Researcher: A tryptophan at the very end of the target chain forms part of the site on this GFA family protein from Sphingomonas. The target sequence is MALHGSCHCSAVSFKAPAPEQITRCNCTYCDRVGALWAYCPPEDFTLLSEPAALLTYVPNEGSHYSCSTCGMVTHGRSPNCEDRDGEKMSYNVRMDVDFDRTAIHIIDLDGRHQW

The starting design, a 74-residue minibinder, is GRREKLFRRLARILRRANKIKSDKQRDDFVWFMAQQNNMKLDVLREAVAAYREAAANGTETAEEIAERYVDIVQ

How do they meet?

Modeller: The binder's first helix faces an acidic target loop containing E82, D83 and D85. Its second helix touches that loop, the terminal W115 and strand residues including Y39, I107 and L109. All structures here, and all judgements about binding, are computed rather than measured.

Researcher: The first trial is R16V/Q25V/F32S/N37R. Binder R16 pairs with target D83 and bonds to W115's backbone, while Q25 grazes W115. F32 rests on target T23, Y39, L109 and W115, and N37 hydrogen-bonds to the loop backbone.

Modeller: Predicted affinity is far lower, so the start remains the baseline. No reliable pose emerges. Losing a salt bridge, an aromatic ring and a polar fit together may be too much, but no single edit can be blamed.

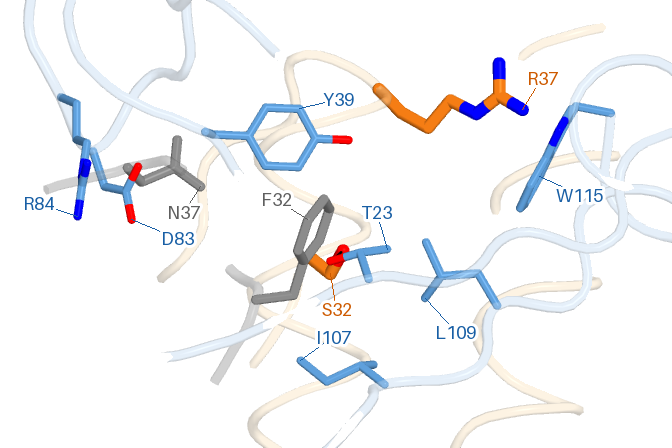
F32S and N37R near target Y39, D83, R84 and W115, with old side chains gray, new ones orange and target residues blue. The close-ups each come from a single predicted structure, whose polar contacts are dashed; the description keeps to bonds found in a majority of the models.

Researcher: What about K24R? That second-helix lysine only brushes target I106.

Modeller: It is expected to help and becomes the baseline. The arginine merely skims target H105. Elsewhere, binder D28 packs on H105 and N38 bonds to target K88, while R9 loses its salt bridge to D85. These shifts don't clearly explain the gain.

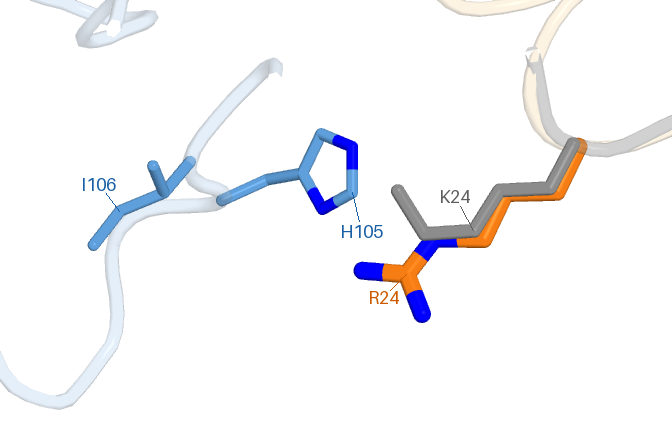
K24R beside target H105 and I106.

Researcher: R12H changes a first-helix arginine that lies against target E82 and forms salt bridges with E82 and D83.

Modeller: The edit is computed to be strongly unfavorable and is dropped. Histidine hardly reaches E82. Being shorter and mostly uncharged, it probably cannot satisfy the acidic pair.

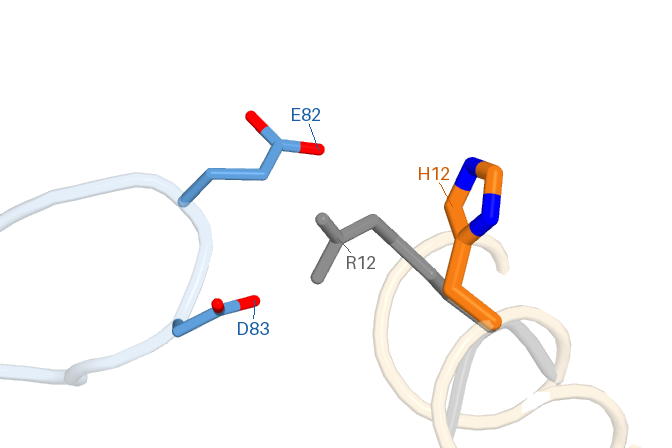
R12H with target E82 and D83.

Researcher: And W31R? This second-helix tryptophan sits against target Q21, H105 and I107.

Modeller: Predicted affinity is higher, and the edit is carried forward. Arginine still packs on H105 and I107, and its backbone bonds to Q21. Binder F32 gains contact with I107, and D28 bonds to target D108's backbone, though near its like charge. Perhaps a flexible side chain lets the helix settle closer.

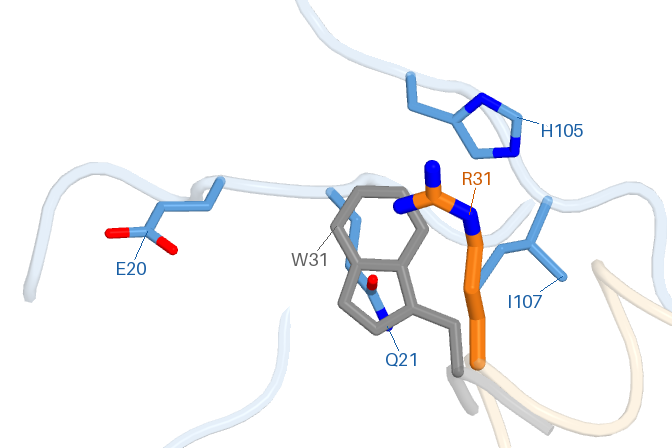
W31R among target Q21, H105 and I107.

Researcher: R9M alters a first-helix arginine that hydrogen-bonds to the backbone of target C81 and E82 and leans on D85.

Modeller: That is expected to hurt, so the baseline stands. Methionine keeps the D85 packing but cannot donate those hydrogen bonds. New contacts from binder R2, K5 and R12 apparently don't compensate.

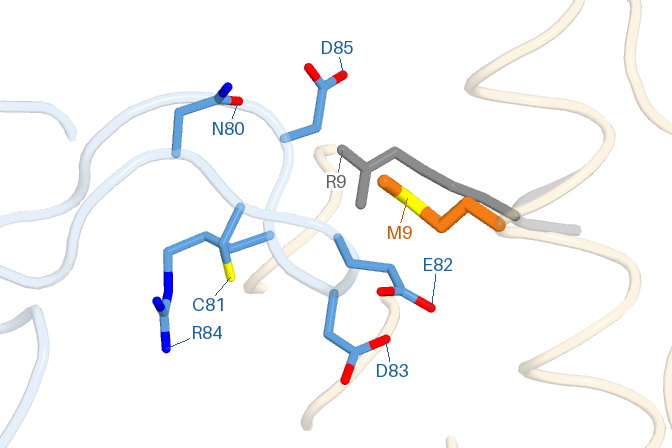
R9M along the target loop from N80 to D85.

Researcher: How does F32L fare? The ring now touches target T23, Y39, I107, L109 and W115.

Modeller: Predicted affinity falls, and phenylalanine stays. Leucine reaches only L109, and binder D28 loses its bond to D108. Leucine is hydrophobic too, but seems too small to span this patch.

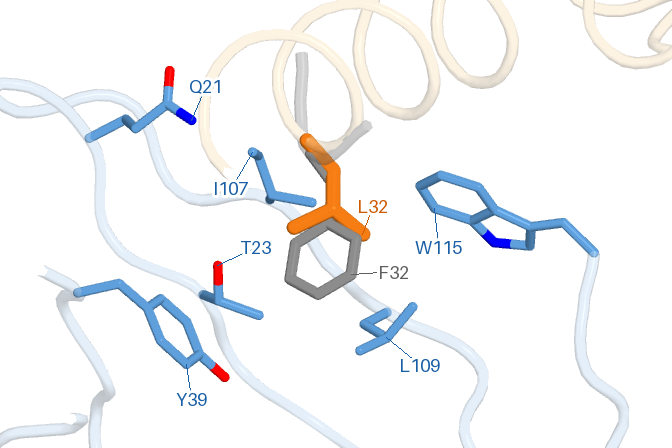
F32L with target T23, Y39, I107, L109 and W115.

Researcher: R24K restores the original lysine. In the present baseline, R24 has no lasting target contact.

Modeller: Predicted affinity is about the same, so the baseline keeps arginine. Lysine forms a salt bridge with target D108, but an exposed ion pair may barely repay the cost of shedding water.

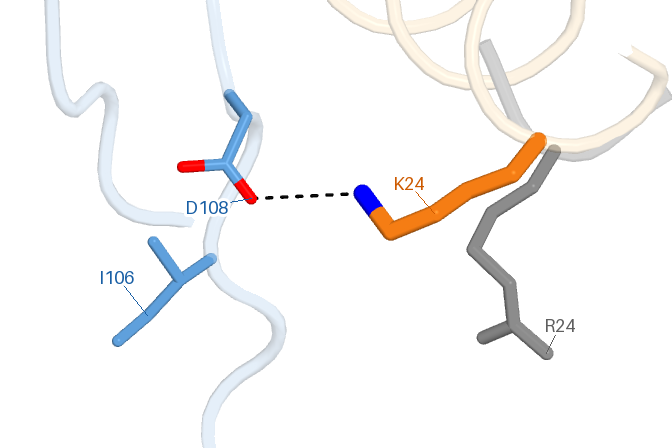
R24K near target I106 and D108.

Researcher: Consider R15K/I20N/R24K/D27E. Binder I20, in a loop, grazes target W115, and the three helical residues make no persistent contact.

Modeller: The combination is computed to be favorable, and all four edits enter the baseline. K24 pairs with target D108, while K15, N20 and E27 stay clear of the target. Since R24K alone is neutral, the others presumably contribute, but the contacts don't show how.

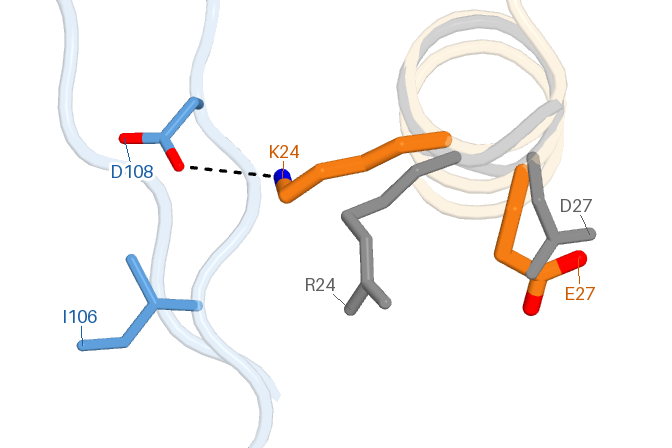
R24K and D27E near target I106 and D108.

Researcher: R9H puts a polar ring where arginine bonds to the backbone of target C81 and E82 and packs on D85.

Modeller: Predicted affinity is lower, and the edit is discarded. Histidine holds the E82 bond but loses C81 and D85, probably for lack of reach.

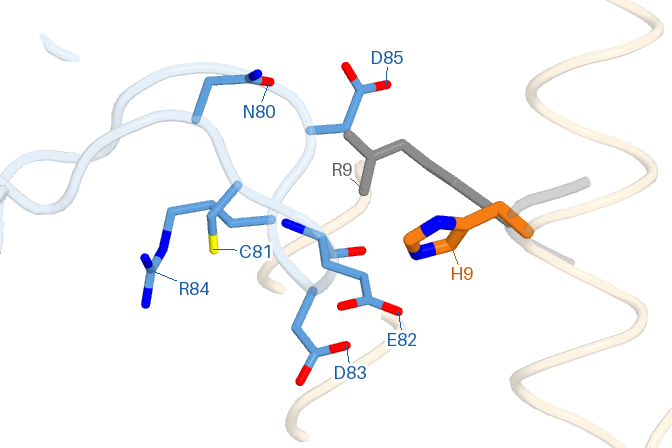
R9H with target C81, E82 and D85.

Researcher: What of R12F? Besides its packing and salt bridges at target E82 and D83, R12 now bonds to E82's backbone.

Modeller: It is expected to hurt, leaving the baseline unchanged. Phenylalanine only skims both acids. As with histidine, bulk appears no substitute for a long, positive side chain.

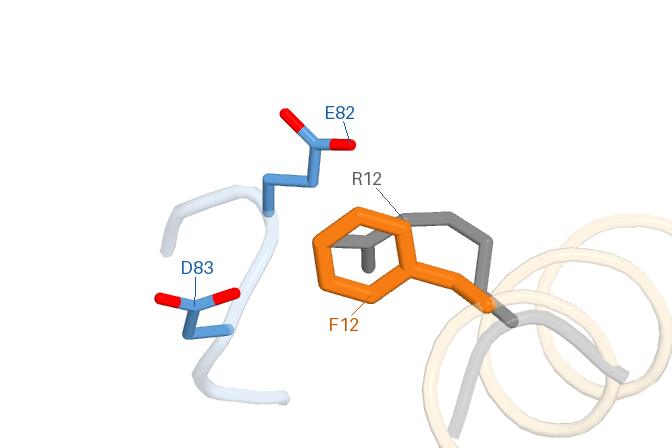
R12F beside target E82 and D83.

Researcher: F29W/F32M/Q36L/N37A edits the second helix. F29 touches target W115, and F32 covers its hydrophobic patch. Q36 packs on target Y39 and R84 and bonds to R84, D85 and K88, while N37 bonds to the backbone of D83 and D85.

Modeller: This set is computed to be highly unfavorable and is not kept. W29 still touches W115, but M32 loses it. L36 retains its packing and backbone bond to D85 without the R84 and K88 bonds, and A37 scarcely meets the loop. Lost hydrogen bonds are a plausible cause, though the edits aren't separated.

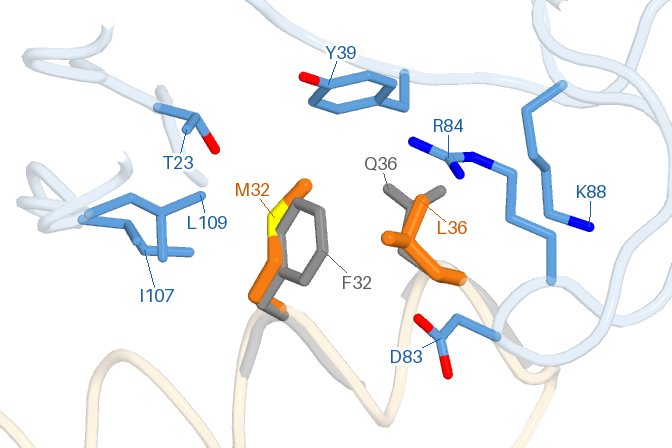
F32M and Q36L with target Y39, R84, K88 and L109.

Researcher: And F29V alone, shrinking the residue that rests on target W115?

Modeller: Predicted affinity hardly moves, and the baseline retains F29. Valine still touches W115, and binder R16 and M33 join it there, possibly making up for the missing ring.

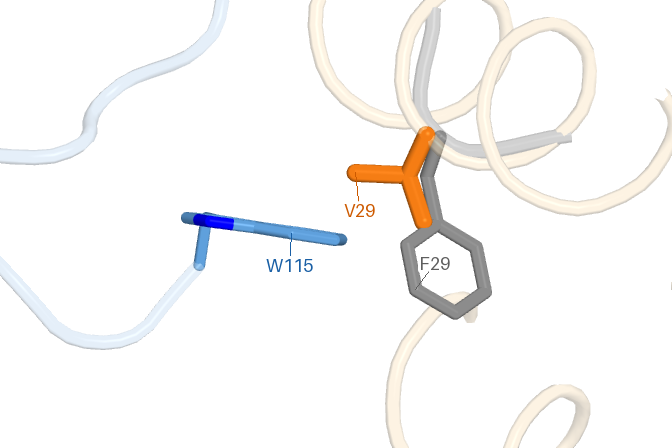
F29V against target W115.

Researcher: N37Y replaces the asparagine that packs on target D85 and bonds to the backbone of D83 and D85.

Modeller: The computed effect is unfavorable, so asparagine remains. Tyrosine bonds to D83 and to E82's backbone, but binder R12 loses its packing and salt bridge with E82, and M33 leaves D83. The large ring may crowd its neighbours.

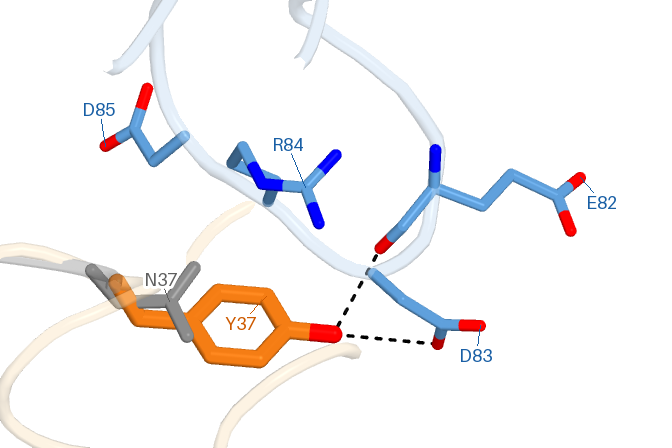
N37Y with target E82, D83, R84 and D85.

Researcher: What does R9L do to the arginine's hold on target C81, E82 and D85?

Modeller: Predicted affinity drops, and R9 is retained. Leucine makes no stable contact. Binder K5 pairs with D85, but R16 loses D83 and F32 loses W115. Like methionine and histidine, leucine seems unable to reproduce arginine's reach and hydrogen bonding.

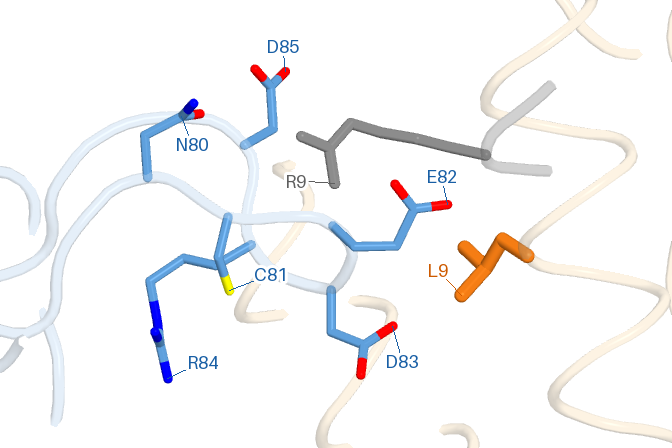
R9L beside the target loop from N80 to D85.

Researcher: Take R16N/K24N/F29A/F32Q. R16 pairs with target D83 and K24 with D108, while F29 touches W115 and F32 spans the hydrophobic patch.

Modeller: Together they are expected to hurt badly, and none is adopted. The model finds no dependable pose. Removing charge and hydrophobic surface at once probably leaves too little to orient the binder, though each edit's share is unknown.

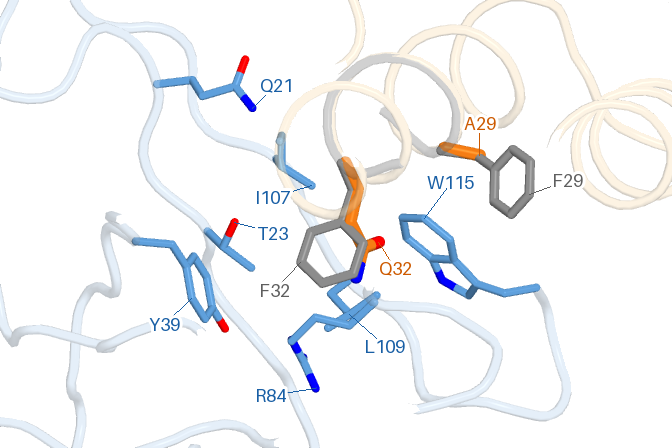
F32Q and F29A, laid onto the earlier design's pose, near target Y39, I107, L109 and W115.

Researcher: And N37H, where asparagine bonds to the backbone of target D83 and D85?

Modeller: The computed effect is neutral, so the baseline holds. Histidine keeps the D83 bond and packs on D83, R84 and D85. Smaller than tyrosine, it seems to fit without disturbing binder R12.

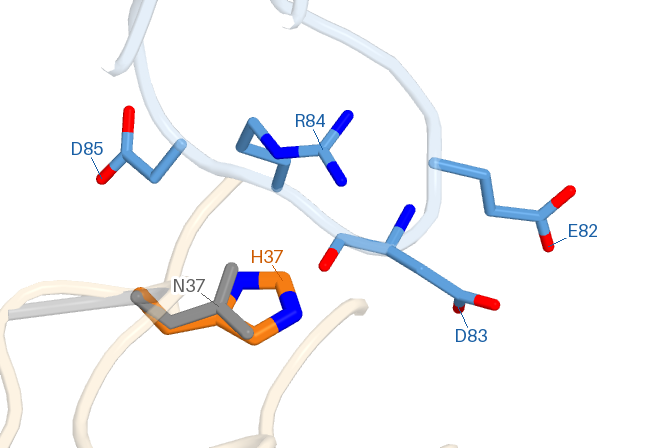
N37H with target D83, R84 and D85.

Researcher: Which design comes out best overall?

Modeller: The one carrying R15K/I20N/D27E/W31R, with lysine back at 24. Its predicted affinity is far higher than the start's, and its modelled interface is confident. Its sequence is GRREKLFRRLARILKRANKNKSDKQREDFVRFMAQQNNMKLDVLREAVAAYREAAANGTETAEEIAERYVDIVQ

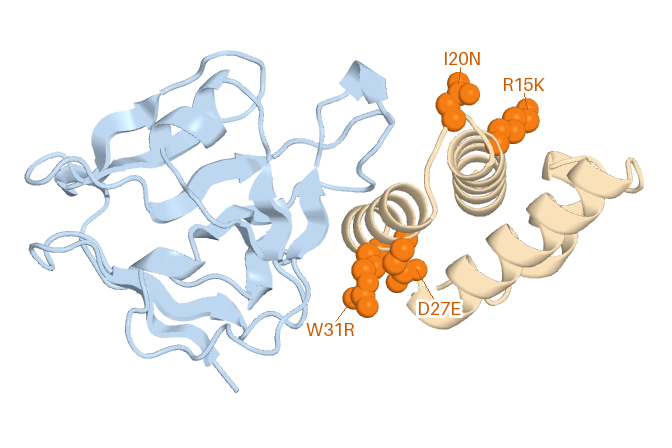
The final complex, with target pale blue, binder pale orange and side chains differing from the start as orange spheres.

Researcher: What does this target want from a binder?

Modeller: The predictions favor arginines at binder positions 9 and 12, gripping the acidic loop's backbone and side chains, and phenylalanine at 32 across target T23, Y39, I107, L109 and W115. Position 37 suits a compact hydrogen-bonding residue, asparagine or histidine. Arginine is preferred to tryptophan at 31, while 29 tolerates valine and 24 takes lysine or arginine. R16 and Q36 also make polar contacts with the loop, but neither is tested alone. The predictions argue against histidine or hydrophobic residues at 9 and 12, a smaller side chain at 32, tyrosine at 37, and stripping several interface contacts at once.